An arginine on a loop of toxin YoeB was the most distinctive residue of this site, because the starting antibody Fv met it with both chains. Heavy-chain glutamates paired with its charge, while CDR-L3 hydrogen-bonded to its backbone.

Target sequence: MAKTIRWTTRSILDRTDIYKYWLNRNRSNAYSEKLEELFEKSAELISNYPHIGLQTNYRNVFSKVVKDYKIFYRVSSIEIQILRVWDTRQRPESMKLSR

Starting Fv: VH: EVQLVESGGGLVQPGGSLRLSCAASGFTFSDYFMNWVRQAPGKGLEWVGEITNKSNRYTTHYAESVKGRFTISRDDSKNSLYLQMNSLKTEDTAVYYCAREEDVIIRGGYTVFVFDPWGQGTTVTVSS VL: DIVMTQTPLSLSVTPGQPASISCKSSQSLQLFDEFDDLNWVLQKPGQSPQRLIYEASNRFSGVPDRFSGSGSGTDFTLKISRVEAEDVGVYYCMQSLVLPTFGQGTKLEIK

Co-folded model of the target and the binder:
Amino acid sequence: MAKTIRWTTRSILDRTDIYKYWLNRNRSNAYSEKLEELFEKSAELISNYPHIGLQTNYRNVFSKVVKDYKIFYRVSSIEIQILRVWDTRQRPESMKLSR
Amino acid sequence: EVQLVESGGGLVQPGGSLRLSCAASGFTFSDYFMNWVRQAPGKGLEWVGEITNKSNRYTTHYAESVKGRFTISRDDSKNSLYLQMNSLKTEDTAVYYCAREEDVIIRGGYTVFVFDPWGQGTTVTVSS
Amino acid sequence: DIVMTQTPLSLSVTPGQPASISCKSSQSLQLFDEFDDLNWVLQKPGQSPQRLIYEASNRFSGVPDRFSGSGSGTDFTLKISRVEAEDVGVYYCMQSLVLPTFGQGTKLEIK
Repeated sequence: MAKTIRWTTRSILDRTDIYKYWLNRNRSNAYSEKLEELFEKSAELISNYPHIGLQTNYRNVFSKVVKDYKIFYRVSSIEIQILRVWDTRQRPESMKLSR
Repeated sequence: EVQLVESGGGLVQPGGSLRLSCAASGFTFSDYFMNWVRQAPGKGLEWVGEITNKSNRYTTHYAESVKGRFTISRDDSKNSLYLQMNSLKTEDTAVYYCAREEDVIIRGGYTVFVFDPWGQGTTVTVSS
Repeated sequence: DIVMTQTPLSLSVTPGQPASISCKSSQSLQLFDEFDDLNWVLQKPGQSPQRLIYEASNRFSGVPDRFSGSGSGTDFTLKISRVEAEDVGVYYCMQSLVLPTFGQGTKLEIK
């Protein structure tokens, strides 16, 4: 059935930083709240369909695009870990991706 | 107690084929990703490949040195892992270990993967 | 593939003396700058490999505290503070950040 989703400490910080960024930029929480809803819905989709994302070079790590962000997650035998919510405008040099 | 026992090794000529088996006991085999690792005589360890579980659609990954020649499969109803080796070369001569991939949760909620346990190994000799 | 280079490839140690083994990777083993995907494995004479250290510095249950791992990124070290006869064997570093690869192994002997 659906696998349990675990948000890593870093991925929670990523979401918090994204929330604060748009709140400050827009002087409103409306887009931040929309992104939060999309991140949670994406996690639910990944829970049901773990291979929906693009496989990376990292062992059992996949990525899924959500707006201007990528959710990086690792699939294990017992759970799915959300590793990062990565801003696609950042340079990808710190990460390797499989085609 | 958790146990892995390999079998099916032997002497085979270059270009030949051989099928290795790994019998698992003492744990829920169907839940775990499984790996093959080999060790050539007097040499170090070399990872051969992995197979995931049913919920991950039994996907496989291979070292470049064996890709296209080796096939990993499993039968969860028999608690068994297999390695089909085709087009064997003398450099495939090694002791072949099966190993269970175990998840270890570390700080921050990340998981690292380790091999535990390892089987006792089965010897494959490829020579003319 | 990530190349793992161990030094020395062999060492002979008087019982009770320290031992140190270096492992260097061709690229960083850090996943998202959060942790190092580096393990140490021991193969005792005539035996199959066994787990020793995970995530660079964490001992598995049952591993004596005389074993310690350190390092990050590309440079890692395994130390044995006081070598005992049961410590003989071949030590491998291993990464599983991408497709797994091992170092060449370091053979530890008692002299």

That arginine was R59, and its neighbour Y58 lay against nonpolar light-chain residues. Binder residues carry H: or L: for the heavy or light chain, target residues have no prefix, and numbering is sequential along each chain. All structures and binding outcomes here were computed, and none came from an assay.

## Round 1: Two aspartates

H:N56D/H:G109D changed an asparagine that only grazed K3, H51, V75 and S76, and a glycine at the edge of R6, T8 and Q81. Relative to the start, the pair was predicted to benefit binding, and it became the current lead.

H:D56 hydrogen-bonded to H51. H:D109 formed a salt bridge with R6 and hydrogen-bonded to T9, which lost its backbone bond to H:G108. Either aspartate could have supplied the gain.

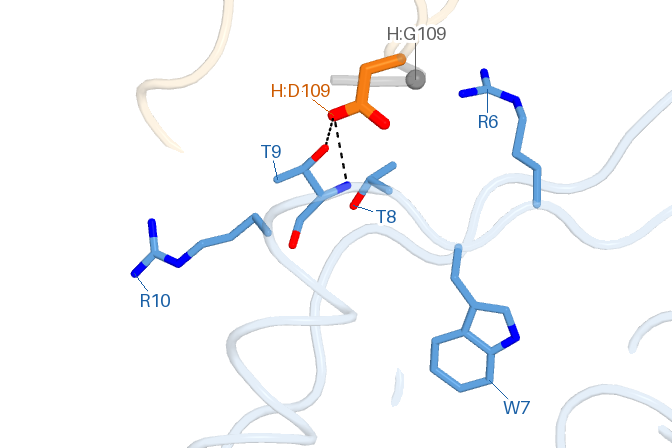
H:G109D beside R6, T8 and T9, with the old side chain gray, the new one orange and target residues blue. The close-ups each come from a single predicted structure, whose polar contacts are dashed; the text follows the consensus of the predictions, so the two can differ.

## Round 2: Near the target's N-terminus

H:S55R/L:D33T replaced a serine that touched M1 and hydrogen-bonded to K3, and an aspartate with no lasting target contact. The predicted effect on binding was detrimental, so the pair was dropped.

H:R55 reached the M1 backbone and lay along K3, while L:T33 stayed unengaged. H:D56 traded a hydrogen bond to H51 for a salt bridge with K3. Placing a bulky cation beside that lysine may have been costly.

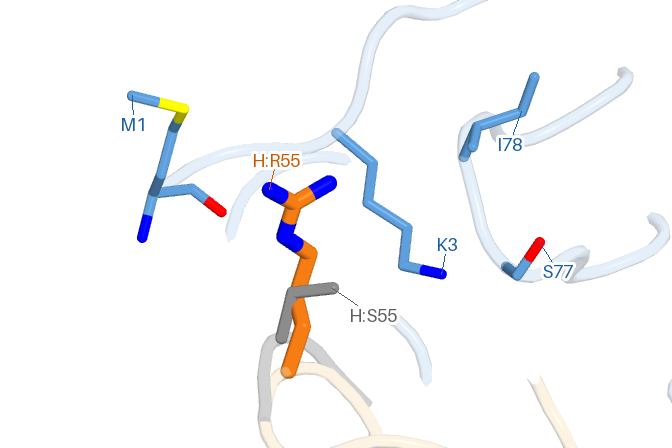
H:S55R with M1, K3, S77 and I78.

## Round 3: Two nonpolar contacts

H:F113Y/L:L31V altered the phenylalanine resting on R74 and S76 and the leucine against Y58. The modelled complex was far looser than with the current lead.

H:Y113 kept the same partners, but the shorter L:V31 no longer reached Y58. L:D37 also lost its salt bridge to R74, although L:D33 gained one with R99. The losses offered a plausible explanation, without excluding a cost from the added hydroxyl.

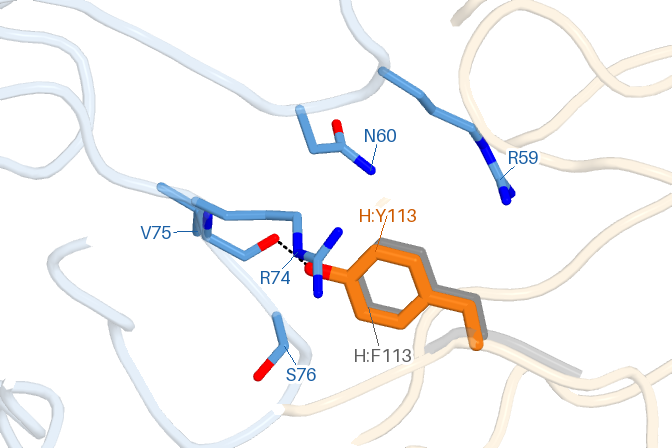
H:F113Y among R59, R74 and S76.

## Round 4: Relocating a charge

H:N53D/H:D109G replaced an asparagine bonded to K3 and the S77 backbone, and removed the aspartate engaging R6, T8 and T9. With these introduced, predicted affinity held about steady, and the current lead stayed.

H:D53 formed a salt bridge with K3, the H:G109 backbone bonded to Q81, and H:G108 recovered its backbone bond to T9. These contacts may have offset what was given up.

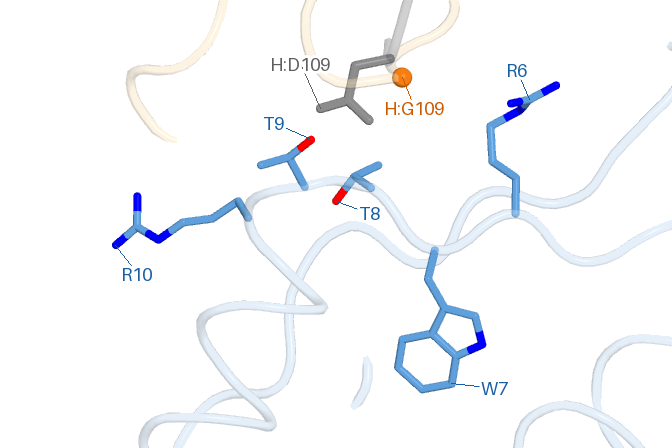
H:D109G next to the target stretch from R6 to R10.

## Round 5: Smaller heavy-chain residues

H:F33L/H:R57S exchanged a ring lying over S76 and S77 and an arginine that merely brushed Y49. For this variant, the interface was predicted to bind worse.

H:L33 made only faint contact with N60, H:S57 had no stable partner, and H:S55 stopped leaning on K3. Leucine probably could not cover the S76–S77 loop as the flat ring had, though the arginine's removal may also have mattered.

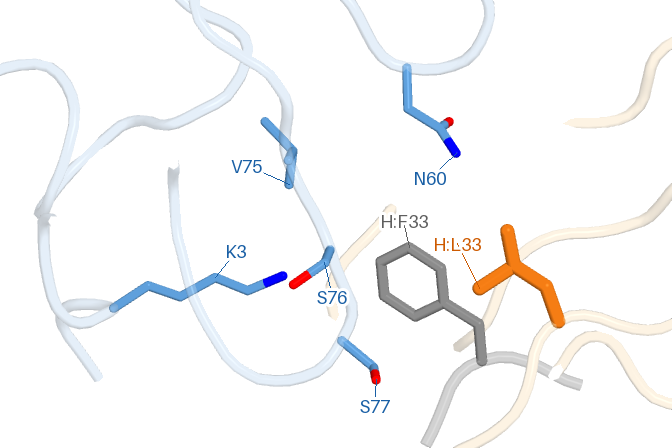
H:F33L near N60, V75, S76 and S77.

## Round 6: A longer amide and a glycine

H:N53Q/H:D109G lengthened the residue bonded to K3 and S77, and again removed the aspartate at R6 and T9. The pair probably made no difference to predicted binding and was not kept.

H:Q53 retained the asparagine's hydrogen bonds and settled against S77. H:G109 made little contact, but H:G108 regained T9. A second tolerated reversion suggested that the R6 salt bridge was dispensable.

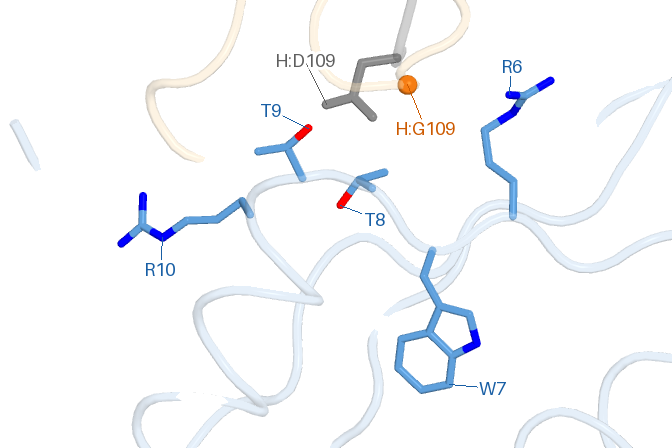
H:D109G with R6, W7, T8 and T9.

## Round 7: A shorter acid at R59

H:E101D/L:F35I shortened a glutamate salt-bridged to R59 and replaced a phenylalanine that skimmed R74. Against the current lead, the pair was predicted to be neutral, and it was set aside.

H:D101 still paired with R59, and L:I35 made no persistent contact. The arginine's long, flexible side chain could apparently accommodate either acid.

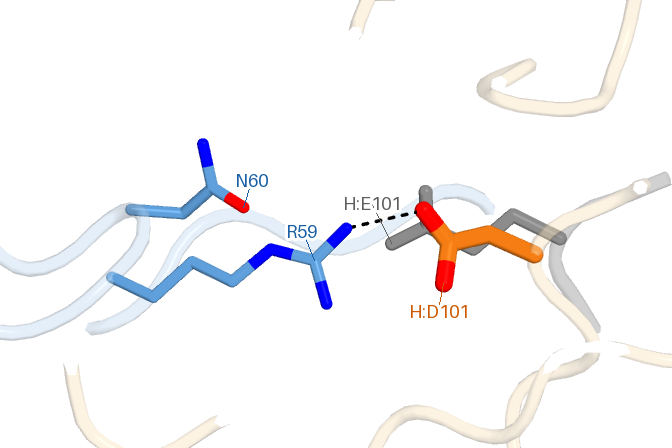
H:E101D facing R59 and N60.

## Round 8: Three loops at once

H:D109G/L:D37E/L:V98T removed the aspartate at R6 and T9, lengthened the acid paired with R74, and put a hydroxyl on the residue touching Y58. The computed effect on binding was favorable. This became the current lead, retaining H:D56 from round 1.

L:E37 and L:T98 kept their predecessors' partners. H:G108 rebonded to T9, H:E50 gained a hydrogen bond to N60, and H:F113 shifted from R74 and S76 to R59. Since the glycine had twice appeared in neutral pairs, the light-chain substitutions seemed the likelier cause, but neither was isolated.

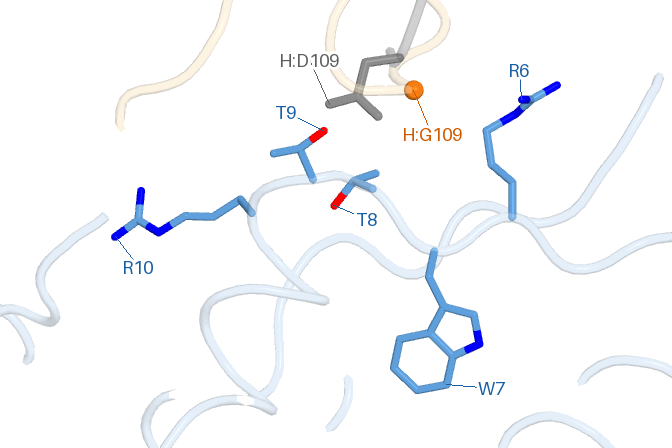
H:D109G alongside R6, T8, T9 and R10.

## Round 9: An amide and an isoleucine

H:D56N/L:P100I neutralized the aspartate contacting H51 and V75 and replaced the proline against R59. The modelled complex was about as tight as with the current lead, which was retained.

H:N56 still touched V75 and bonded to H51 through its backbone, while L:I100 took over the contact with R59. Neither the charge nor the proline ring appeared essential, unless opposing effects had cancelled.

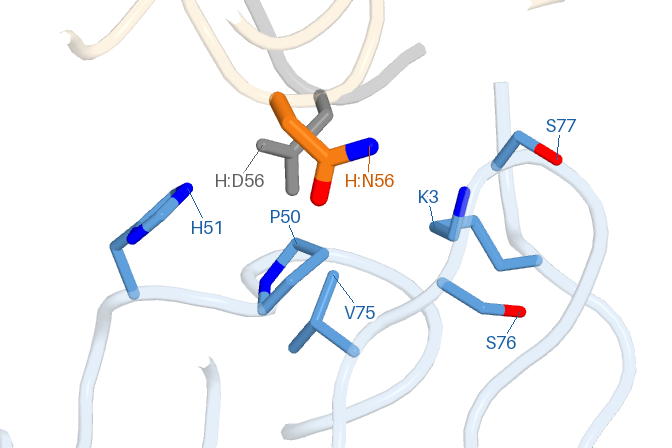
H:D56N among K3, H51 and V75.

## Round 10: A glycine and two rings

H:G108Q/H:Y110F/L:F32Y changed the glycine bonded to the T9 backbone, the tyrosine over T8 and L83, and the phenylalanine nestled against F72, L83 and R84. With these introduced, predicted affinity fell sharply.

H:Q108 bonded to T9, but the backbone pairing was gone. H:F110 left L83 for R6 and W7, and L:Y32 lost F72 while touching the target's L97. A hydroxyl may have suited that largely nonpolar patch poorly, or CDR-H3 may have needed glycine's flexibility; the causes could not be separated.

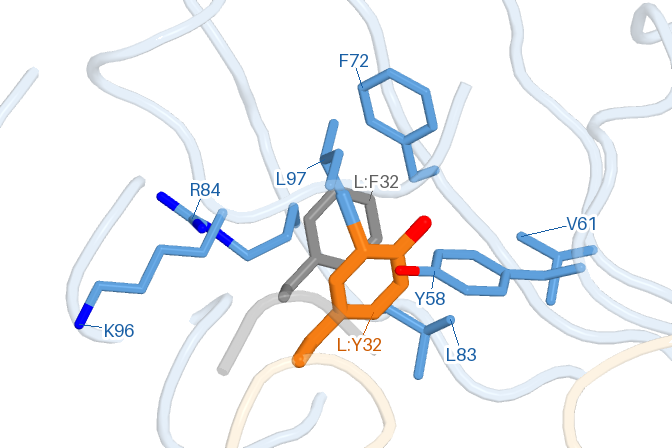
L:F32Y with the target's F72, L83, R84 and L97.

## Round 11: A threonine and two acids

H:G108T/L:E37D/L:P100D replaced the same glycine at T9, shortened the acid at R74, and put a charge where proline met R59. The interface was expected to bind worse.

L:D37 held R74 and L:D100 added a salt bridge to R59, but H:T108 scarcely reached T9. As in round 10, a side chain here coincided with loss of the backbone pairing. Undoing the glutamate from round 8 may have contributed too.

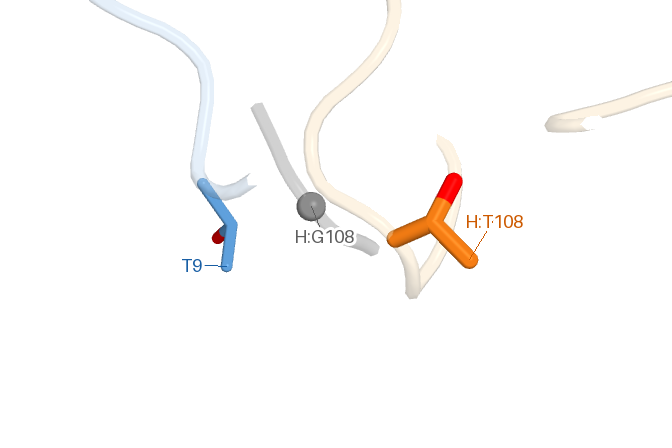
H:G108T beside T9.

## Round 12: Around R59

H:F113D/L:S96W replaced the phenylalanine against R59 and a serine on the fringe of R59 and R74. In the prediction, this probably impaired binding.

H:D113 formed a salt bridge with R59 and L:W96 lay against it, so the contacts alone did not explain the decline. Burying another carboxylate among existing acids, or fitting a bulky indole there, may have cost more than it returned.

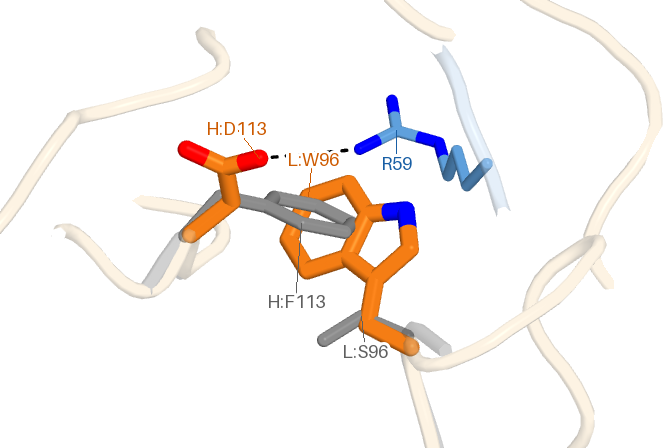
L:S96W and H:F113D around R59.

## Round 13: Larger aromatics

H:T111W/L:L97F replaced a threonine hydrogen-bonded to E79 and Q81, and a leucine that touched Y58 and paired with the R59 backbone. Relative to the current lead, the pair was predicted to be strongly detrimental.

The Fv could not be placed reliably on the target, so no new contacts could be read. Tryptophan may have been too large for the threonine's polar niche, but that remained conjecture.

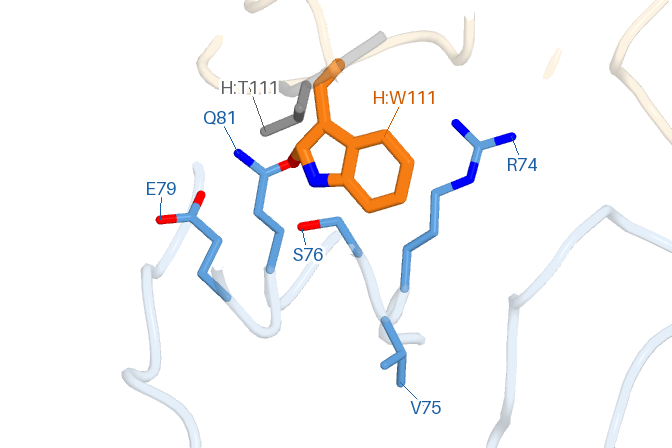
H:T111W with R74, E79 and Q81.

## Round 14: Both CDR3 loops

H:E101D/H:I105L/L:L97P changed an acid paired with R59, an isoleucine glancing off R6, and the leucine at Y58 and R59. The computed effect on binding was neutral, and none was carried forward.

H:D101 kept the salt bridge, and H:L105 rested on R6. L:P97 gave up Y58 but preserved the backbone bond to R59, suggesting that the main chain mattered more here than the leucine side chain.

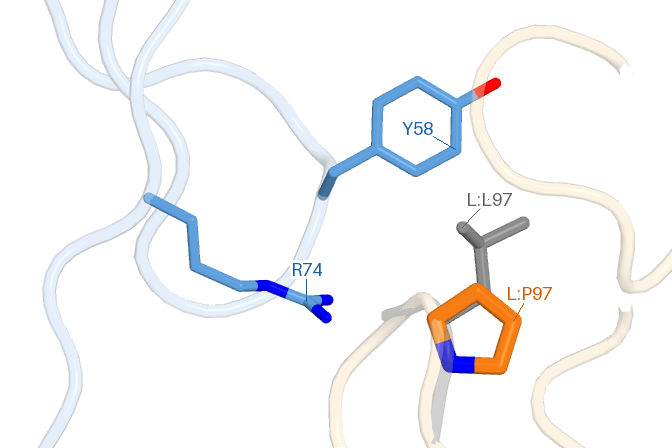
L:L97P near Y58 and R74.

## Round 15: An amide and an isomer

H:E101Q/L:L31I removed a charge paired with R59 and moved the branch point of the leucine on Y58. The complex was predicted to be essentially no different from the current lead, which stayed.

H:Q101 hydrogen-bonded to R59, apparently an adequate replacement for the salt bridge. L:I31 still reached Y58, unlike the shorter valine of round 3.

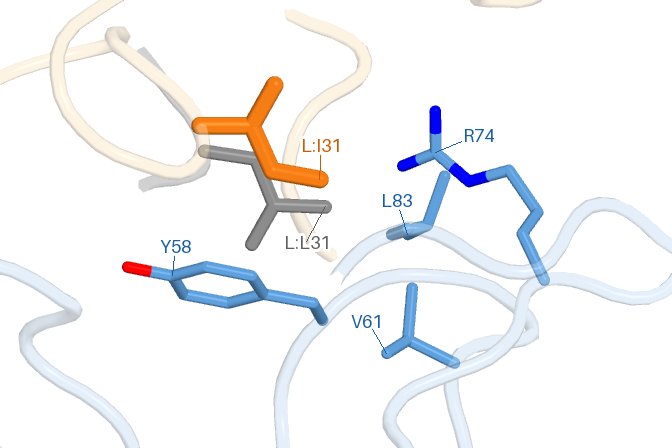
L:L31I with Y58, V61, R74 and L83.

## Round 16: Removing two acids

H:D56N/L:E34Y replaced the aspartate at H51 and V75 and the glutamate salt-bridged to R10. With both introduced, modelled affinity fell.

H:N56 bonded to H51 through its backbone, and L:Y34 lay against R10 without balancing its charge. Because H:D56N had been tolerated in round 9, albeit with a different partner, the lost R10 salt bridge was the likelier cause.

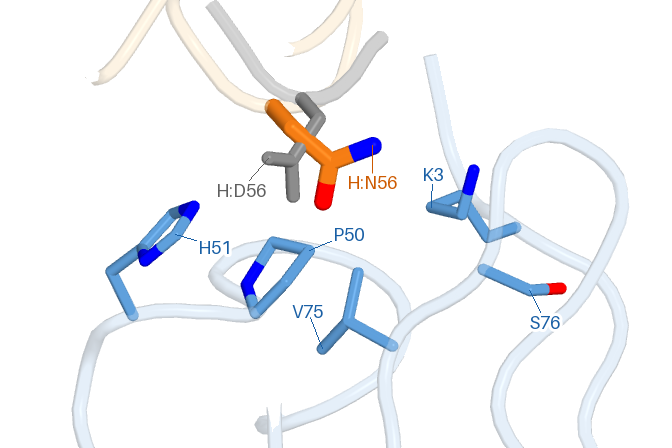
H:D56N near K3, P50, H51 and V75.

## Round 17: Within CDR-H2

H:N53Q/H:D56S changed the asparagine bonded to the S77 backbone and the aspartate against H51 and V75. This variant was predicted to bind better, and it became the current lead.

H:Q53 kept the hydrogen bond and also pressed against S77. H:S56 bonded to K3 and, through its backbone, to H51. H:R57 gained contacts with H51 and the N48 backbone, although H:E50 lost its salt bridge to R59. As glutamine had been part of a neutral pair in round 6, the serine or the combination may have let the loop seat better.

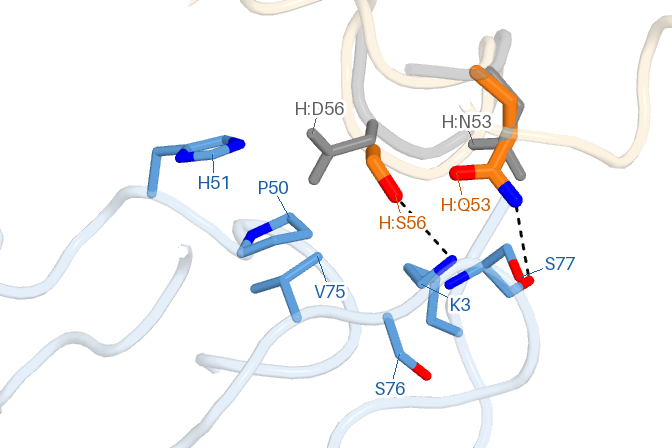
H:N53Q and H:D56S with K3, H51, V75 and S77.

## Round 18: A proline and a tryptophan

H:D103P/L:S96W replaced an aspartate that hydrogen-bonded to S77 and touched I78, and a serine whose backbone now bonded to R59. The pair probably weakened predicted binding, and it was discarded.

H:P103 kept only I78. L:W96 leaned on R59 without the backbone bond, and L:T98 lost Y58, though H:E50 regained its salt bridge. This tryptophan had now featured in two declines, consistent with crowding, but the missing S77 bonds could equally have been responsible.

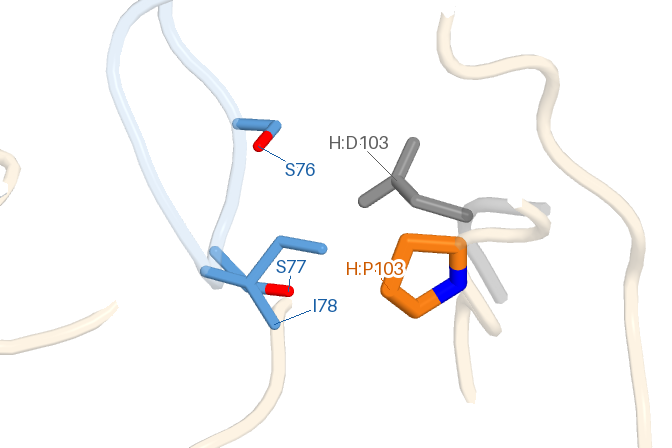
H:D103P against S76, S77 and I78.

## The resulting design

The best design came from round 17 and was predicted to bind far better than the start. It carried H:N53Q/H:N56S/L:D37E/L:V98T, with H:G109 restored.

Final Fv: VH: EVQLVESGGGLVQPGGSLRLSCAASGFTFSDYFMNWVRQAPGKGLEWVGEITQKSSRYTTHYAESVKGRFTISRDDSKNSLYLQMNSLKTEDTAVYYCAREEDVIIRGGYTVFVFDPWGQGTTVTVSS VL: DIVMTQTPLSLSVTPGQPASISCKSSQSLQLFDEFDELNWVLQKPGQSPQRLIYEASNRFSGVPDRFSGSGSGTDFTLKISRVEAEDVGVYYCMQSLTLPTFGQGTKLEIK

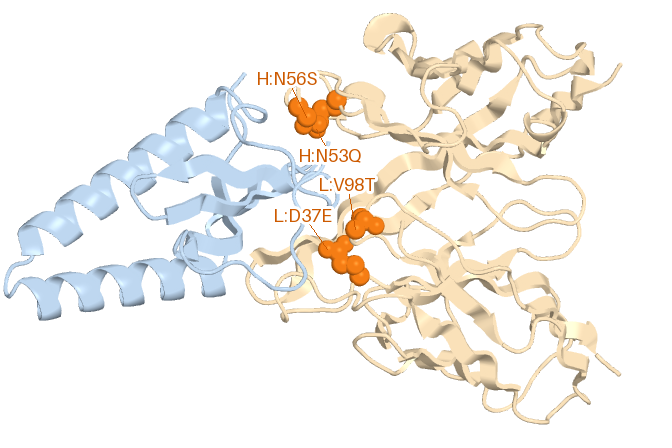
The whole final complex, with the target pale blue, the binder pale orange and side chains that differ from the start as orange spheres.

## What YoeB asked of a binder

Substitutions always came in groups, so preferences at single positions remained inferences. Around R59, the predictions favored a mixture of acids, backbone hydrogen bonds and nonpolar cover. In the confidently modelled final interface, L:E37 bridged both R59 and R74, H:E101 paired with R59, the backbones of L:S96 and L:L97 bonded to it, and H:F113 and L:P100 flanked it. Aspartate or glutamine was tolerated in place of H:E101, whereas variants adding another acid or a tryptophan beside R59 fared worse.

On the nonpolar surfaces, the predictions favored leucine or isoleucine at L:31 to reach Y58, which L:T98 also touched. They favored keeping L:F32 against F72 and L83, H:Y110 over T8 and L83, and H:F33 across V75 to S77. The preferred polar partners were H:Q53 and H:D103 for S77, small serines at H:55 and H:56 for K3, and an acid at L:34 for R10.

In CDR-H3, the predictions favored glycine at H:108 for backbone pairing with T9 and a compact threonine at H:111 beside Q81. They argued against enlarging either, and against assuming that a new salt bridge would tighten the complex, since several variants gained one and still fell behind.